A binder for this site on the bacterial DUF3293 domain-containing protein has to cover exposed leucine, valine and phenylalanine side chains while accommodating the arginines and acidic residues around them. Every structure and binding outcome described here was computed, and none was measured.

Target: MDQTLLRSYFSTIYEFPTPAGTLRVSLDGEIVQDQAGLPELLTRKFAVLTAYNPRSMLIPRRVNDQRHHVLRDLLILGCYRVEPCVGSEAEPEGIWREPAWLVHGMDRDEAIAFGRVFRQNTIVFAQGGRPELIITDPTADDIGRTFQGNWRVRS

Starting binder: MRELTPDETKRREKLFEDFLKLLDEVTKEADEAEAKGASEEDRKEAMRRLLKILDEAIEEYEKGMP

A model of the two together, with the target as the first chain:
Amino acid sequence: MDQTLLRSYFSTIYEFPTPAGTLRVSLDGEIVQDQAGLPELLTRKFAVLTAYNPRSMLIPRRVNDQRHHVLRDLLILGCYRVEPCVGSEAEPEGIWREPAWLVHGMDRDEAIAFGRVFRQNTIVFAQGGRPELIITDPTADDIGRTFQGNWRVRS
Amino acid sequence: MRELTPDETKRREKLFEDFLKLLDEVTKEADEAEAKGASEEDRKEAMRRLLKILDEAIEEYEKGMP
Repeated sequence: MDQTLLRSYFSTIYEFPTPAGTLRVSLDGEIVQDQAGLPELLTRKFAVLTAYNPRSMLIPRRVNDQRHHVLRDLLILGCYRVEPCVGSEAEPEGIWREPAWLVHGMDRDEAIAFGRVFRQNTIVFAQGGRPELIITDPTADDIGRTFQGNWRVRS
Repeated sequence: MRELTPDETKRREKLFEDFLKLLDEVTKEADEAEAKGASEEDRKEAMRRLLKILDEAIEEYEKGMP
């Protein structure tokens, strides 16, 4: 993976729903010194999945929407708790926003399978207070490679 | 990326419509599996089976893209 592209993925801002309001985070935080300060959601096991723009290719909105709805329907069939969220570019902030699903309790291997089927360059998987970015495009040279991140809580 | 010919544009549009139809069929199958009152284990198996079907269909769809 290109280092510029990797930095772009790590700086993506995710907006997660919580009882206390929207939590804004990215993966480009400093190495975790103390997990006691992390919002409780970020300590759980979960995945962030989307069906939008496979391989970062822009496709018609109607196709994106239907792909994204099918992804949700499959997740619900599988008995996962799913909440809507958004991923957006940090720079320029707010210009590009992409819908995603926050999928609670999903196993890492299952998350990878969904990312592969929906031809996503990468997915986010989180466990034990730490996120990782996983390459899931089956045509990528580095398919299956992972990149460890650290949560950064944003304002 | 080069500009598509009119025939290539029309073919791409047809492929998108056919793919949307496929996605609709997957949704119907997921609904039917859910409606059977299946156990959690059976529902996860149905999900995995539909995911495999979709993966194969997506691969074929991608081969047809100009």

The 66-residue minibinder began with its first helix against target Val63, Gln66 and Arg67. Its second helix ran across target Leu74, Leu77, Phe114 and Val117 toward Arg119.

## Step 1: Met47 and Glu59

With arginine in place of Met47 and aspartate in place of Glu59, predicted affinity improved. Arg47 kept most of methionine's packing, lost target Tyr80, and took over binder Arg48's salt bridge to target Glu110. Asp59 paired with target Arg119, which glutamate had only grazed. Either swap could have helped, and both entered the current lead.

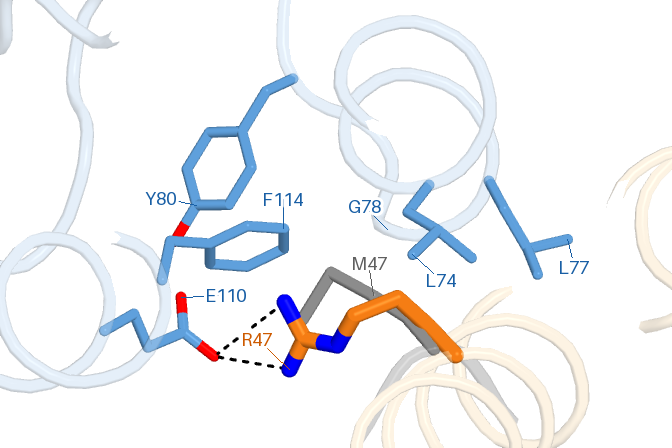
Arginine (orange) in place of Met47 (gray), with target residues including Leu74, Tyr80 and Glu110 in blue. Only one of the repeated predictions is pictured each time, with dashes for its possible hydrogen bonds; the description keeps to bonds found in a majority of the models.

## Step 2: Leu23 and Arg43

Taking on aspartate in place of Leu23 and valine in place of Arg43 was predicted to impair engagement severely. Leu23 had rested against target Gln66, Arg67 and Val70, while Arg43 hydrogen-bonded to the backbone of target Ile76 and Leu77. The variant could not be placed reliably, perhaps because burying a carboxylate is costly.

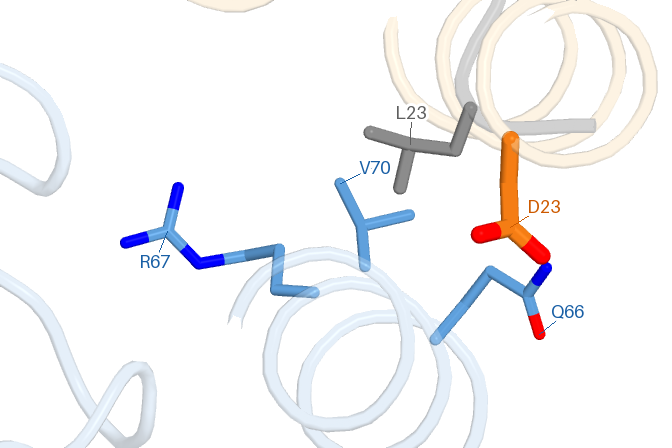
Aspartate in place of Leu23, overlaid on the earlier pose beside target Gln66, Arg67 and Val70.

## Step 3: Leu20 and Thr27

Phenylalanine in place of Leu20 and asparagine in place of Thr27 made modelled binding far worse. Leu20 had fitted against target Arg62, Val63 and Gln66, whereas Thr27 was peripheral. The ring may have crowded that fit, but no dependable pose emerged to show it.

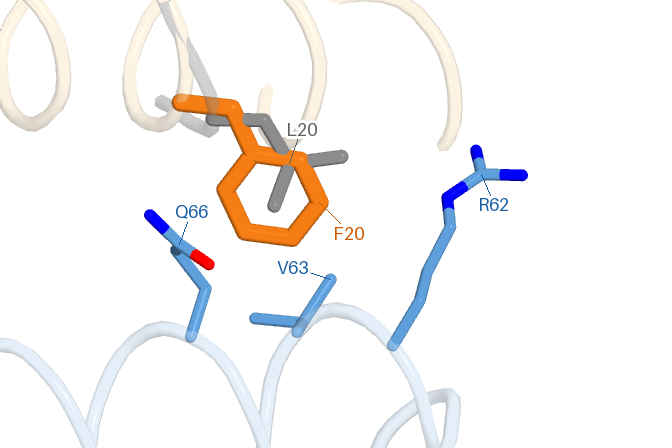
Phenylalanine in place of Leu20, overlaid on the earlier pose beside target Arg62, Val63 and Gln66.

## Step 4: Leu20

With glutamine in place of Leu20, the binder was expected to bind better. The pose shifted, and Gln20 lay against target Val70 and hydrogen-bonded to Asp73, which leucine's side chain cannot do. Binder Phe16 left target Pro60 and Val63, while binder Arg12 reached Val63, close to the target's like-charged Arg67. The amide may have favored this new alignment. This became the current lead.

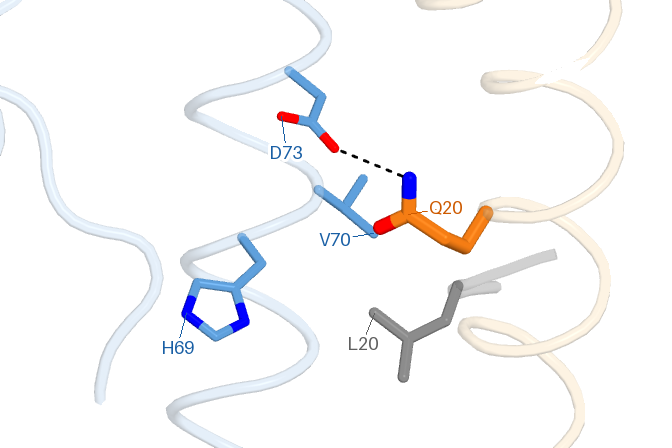
Glutamine in place of Leu20 near target His69, Val70 and Asp73, with the old binder overlaid on the new pose.

## Step 5: Glu13 and Asp59

Lysine in place of Glu13 and glutamate in place of Asp59 sharply diminished computed binding, leaving the pose uncertain. Both original residues had formed salt bridges, Glu13 with target Arg62 and Asp59 with target Arg119. Reversing a charge seemed more damaging than lengthening an acid, though the swaps were not separated.

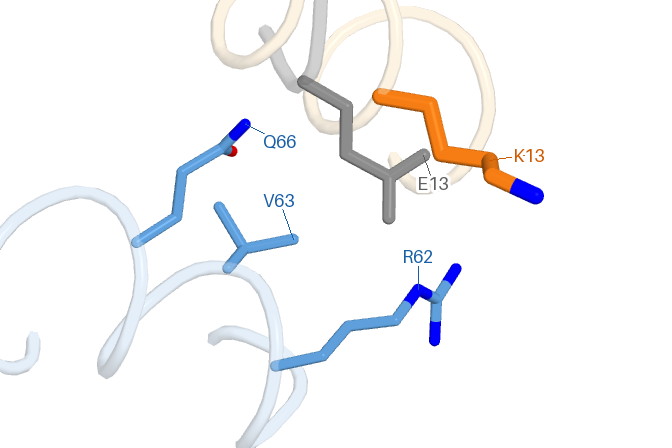
Lysine in place of Glu13, overlaid on the earlier pose beside target Arg62, Val63 and Gln66.

## Step 6: Phe19 and Ala46

The mutant with isoleucine in place of Phe19 and leucine in place of Ala46 was predicted to bind less avidly than the current lead. Phe19 had covered target Val70 and Leu74, but isoleucine scarcely reached Val70. Position 46 only brushed target Leu77 either way, so lost aromatic packing was the likelier cause.

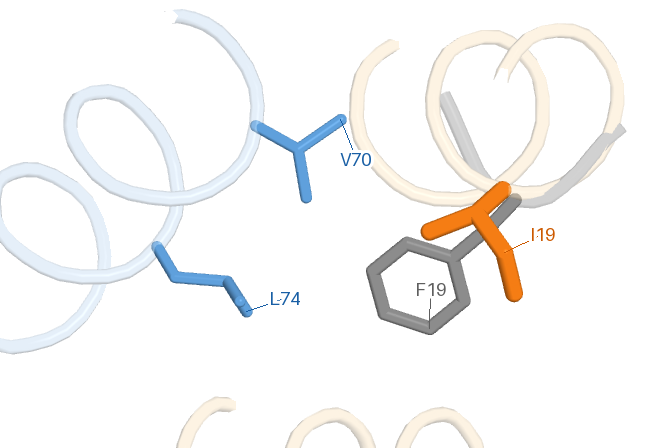
Isoleucine in place of Phe19, beside target Val70 and Leu74.

## Step 7: Glu13 and Gln20

For the variant with lysine in place of Glu13 and glutamate in place of Gln20, predicted affinity declined steeply. The binder moved, and neither position held a stable contact. Each swap probably turned attraction into repulsion, Lys13 facing target Arg62 and Glu20 facing target Asp73.

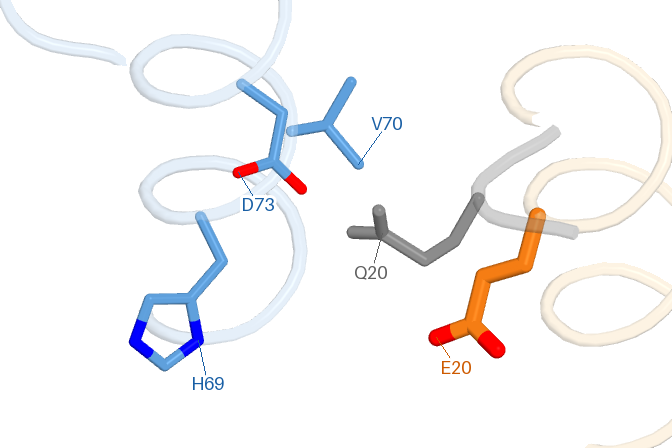
Glutamate in place of Gln20, with target His69, Val70 and Asp73.

## Step 8: Glu13 and Ala46

When the binder took on lysine in place of Glu13 and methionine in place of Ala46, modelled engagement was badly impaired, with no trustworthy pose. Ala46 had hardly met target Leu77. Lys13 had now accompanied large losses with three different partners, implicating the broken bridge to target Arg62 without isolating it.

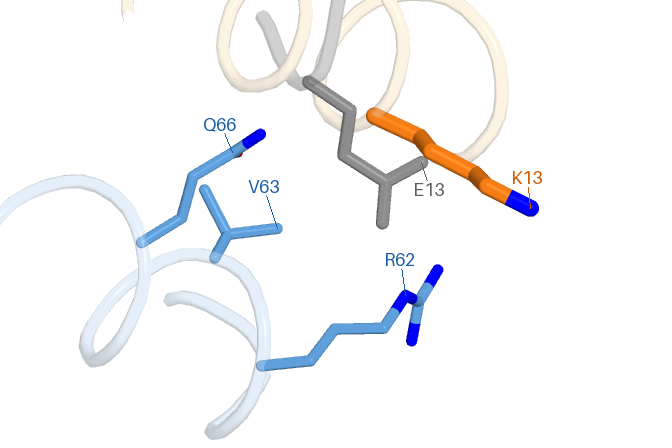
Lysine in place of Glu13, superimposed on the earlier pose near target Arg62, Val63 and Gln66.

## Step 9: Phe16 and Val26

Aspartate in place of Phe16 and phenylalanine in place of Val26 made predicted binding worse. In a shifted pose, position 16 moved from target Gln66, Arg67 and Val70 to Pro60 and Val63, and binder Glu13 lost its bridge to target Arg62. Phe26 reached target Val70, apparently without compensating.

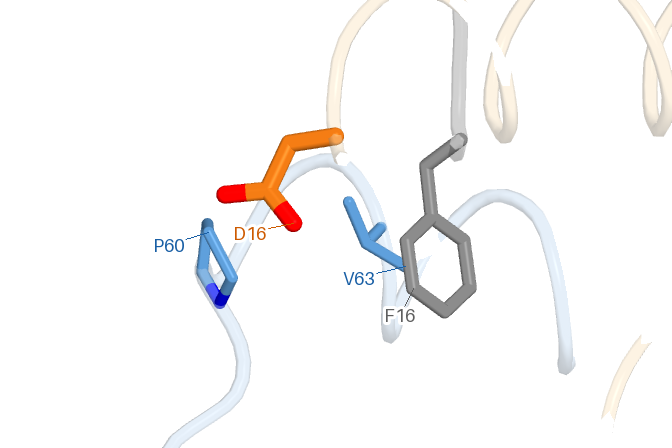
Aspartate in place of Phe16 near target Pro60 and Val63, with the old binder overlaid on the new pose.

## Step 10: Arg12 and Arg47

With methionine in place of both Arg12 and Arg47, the binder was expected to bind better. Met12 kept target Val63, added Ile59 and removed a positive charge beside target Arg67. Met47, the starting residue, gave up the bridge to target Glu110 but regained Tyr80. Binder Leu4 also gained a backbone hydrogen bond with target Leu58. Reduced repulsion and added packing may both have contributed, and both swaps joined the current lead.

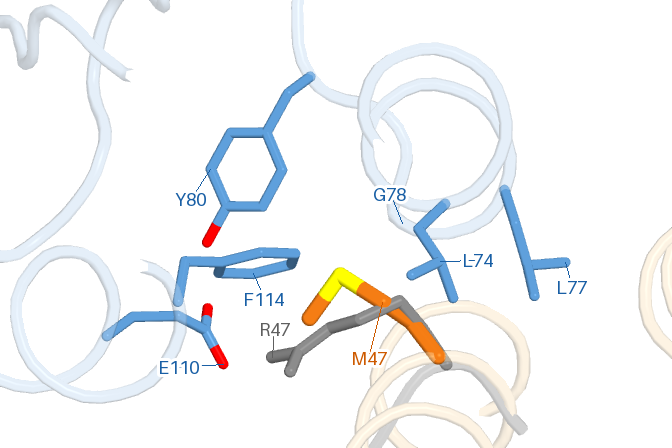
Methionine in place of Arg47, among target Leu74, Leu77, Tyr80, Glu110 and Phe114.

## Step 11: Met12 and Ala46

Lysine in place of both Met12 and Ala46 greatly diminished computed binding. Position 12 let go of target Ile59 and Val63, position 46 loosened from target Leu77, and the binder's N-terminus lost contacts with target Met57 and Leu58. A positive charge returning near target Arg67 may have contributed.

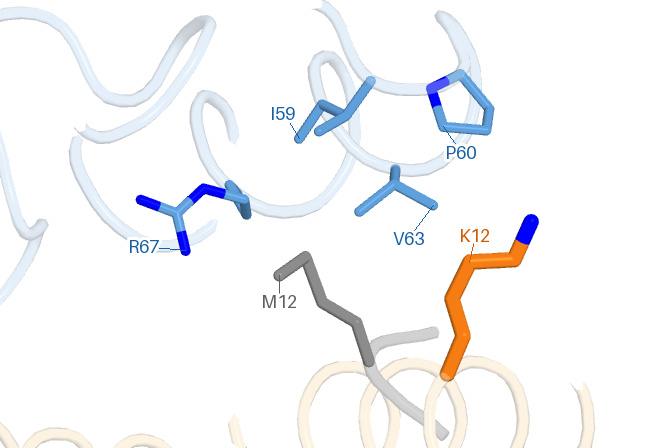
Lysine in place of Met12, with target Ile59, Pro60, Val63 and Arg67.

## Step 12: Phe16 and Lys36

The mutant with methionine in place of Phe16 and alanine in place of Lys36 was predicted to bind much like the current lead, which was retained. Met16 lost target Val70 but still lay along Gln66 and Arg67, apparently enough. Position 36 had no lasting target contact in either form.

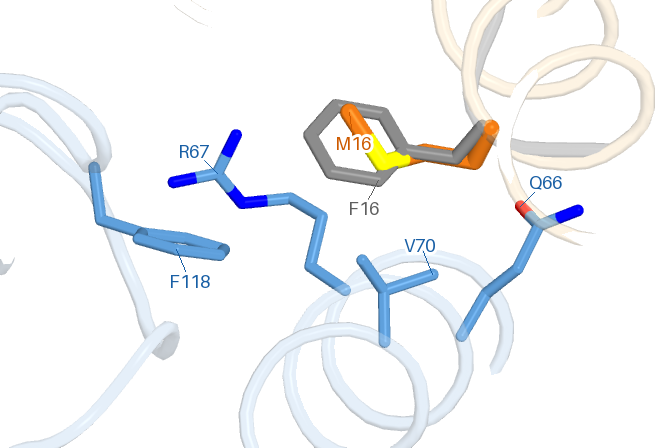
Methionine in place of Phe16, with target Gln66, Arg67, Val70 and Phe118.

## Step 13: Arg43

With leucine in place of Arg43, predicted affinity held steady. Leucine kept contact with target Cys79 but gave up the packing and backbone hydrogen bond to Leu77. That bond seemingly added little, perhaps because water could replace it. The swap was not kept.

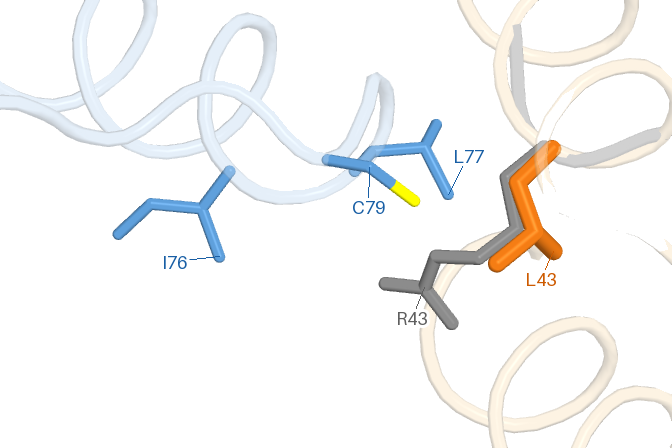
Leucine in place of Arg43, near target Ile76, Leu77 and Cys79.

## Step 14: Lys44 and Glu62

Taking on leucine in place of Lys44 and asparagine in place of Glu62 preserved modelled engagement. Leu44 traded a backbone hydrogen bond with target Gly78 for packing against Tyr80, while Asn62 lost salt bridges to target Arg55 and Arg119. Either those bridges mattered little or gains offset them. The current lead stood.

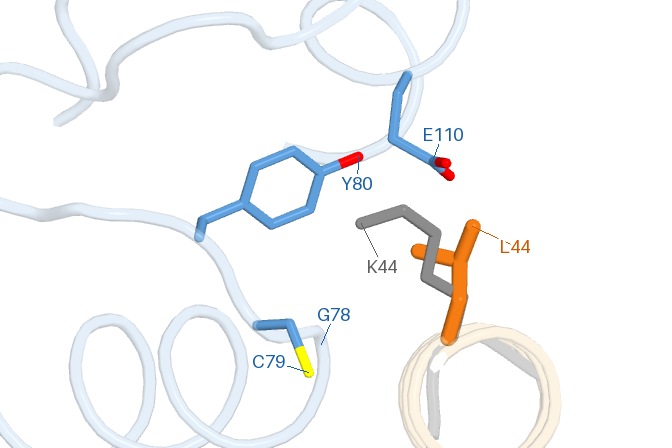
Leucine in place of Lys44, with target Gly78, Cys79, Tyr80 and Glu110.

## Step 15: Glu40 and Asp59

Lysine in place of Glu40 and glutamate in place of Asp59 made no real difference to predicted binding, and neither was kept. Position 40 met the target's uncharged Cys79 with either charge. Glu59 lost the bridge to target Arg119, possibly tolerable because binder Asp55 and Glu62 also paired with it.

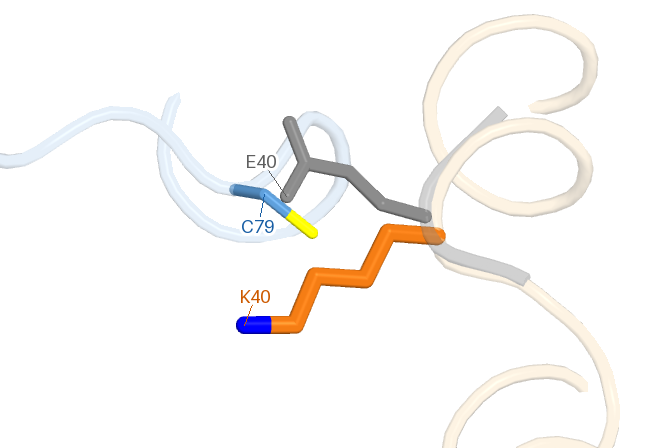
Lysine in place of Glu40, beside target Cys79.

## Step 16: Thr27 and Arg43

With glutamine in place of Thr27 and asparagine in place of Arg43, the binder was expected to bind about the same. The longer Gln27 settled against target Leu77, while Asn43 lost packing there but kept the backbone hydrogen bond. These changes may have balanced, and the current lead stayed.

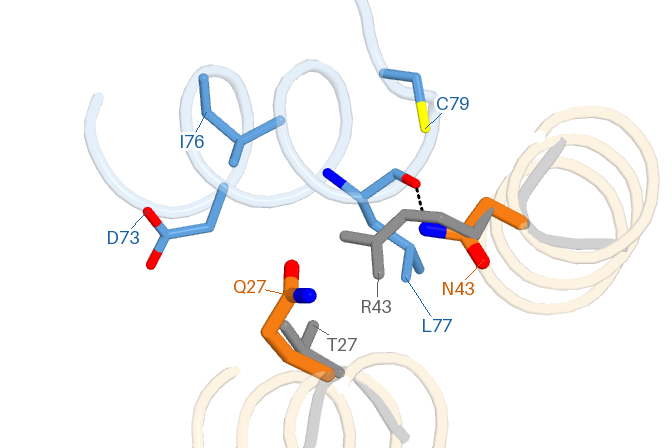
Asparagine in place of Arg43 and glutamine in place of Thr27, with target Asp73, Ile76, Leu77 and Cys79.

## Step 17: Phe16 and Asp18

Methionine in place of Phe16 and lysine in place of Asp18 left computed binding essentially unchanged, and neither was kept. Met16 again held target Gln66 and Arg67, suggesting that a ring was unnecessary. Position 18 made no consistent target contact with either charge.

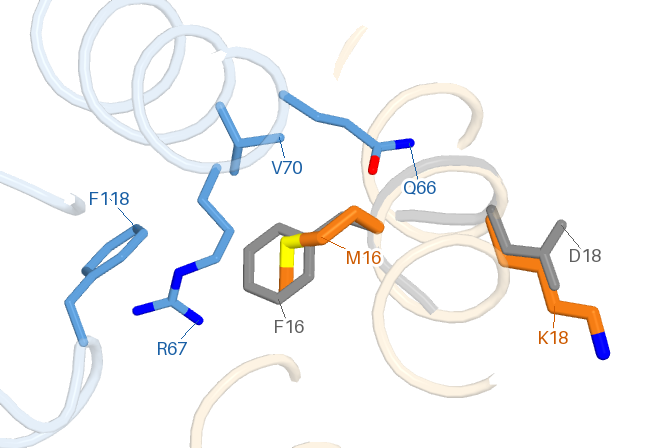
Methionine in place of Phe16 and lysine in place of Asp18, with target Gln66, Arg67, Val70 and Phe118.

## What the predictions favor

The best design came from step 10 and differed from the start by Met12, Gln20 and Asp59. Its predicted binding was far better than the start's, with a confidently modelled interface.

Final binder: MRELTPDETKRMEKLFEDFQKLLDEVTKEADEAEAKGASEEDRKEAMRRLLKILDEAIDEYEKGMP

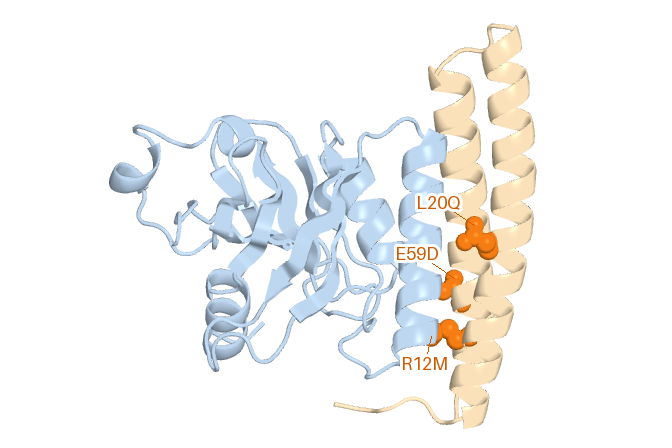
The final complex, with the target pale blue, the binder pale orange and side chains that differ from the start as orange spheres.

On the binder's first helix, the predictions favored an uncharged, hydrophobic residue at 12 against target Ile59 and Val63, an acid at 13 for target Arg62, and a neutral amide at 20 for target Asp73. Phenylalanine or methionine served at 16, while binder Phe19 and Leu23 covered target Val70 and Leu74.

On the second helix, binder Met47, Leu50, Leu51, Leu54 and Ile58 covered the hydrophobic patch, though only position 47 among them was varied, and acids surrounded target Arg119. Binder positions 18, 36, 40, 43, 44 and 62 each tolerated a change.

The predictions, drawn mostly from paired swaps, argued against positive charge at binder positions 12 and 13, acids at 16, 20 and 23, a bulky ring at 20, and a smaller side chain at 19.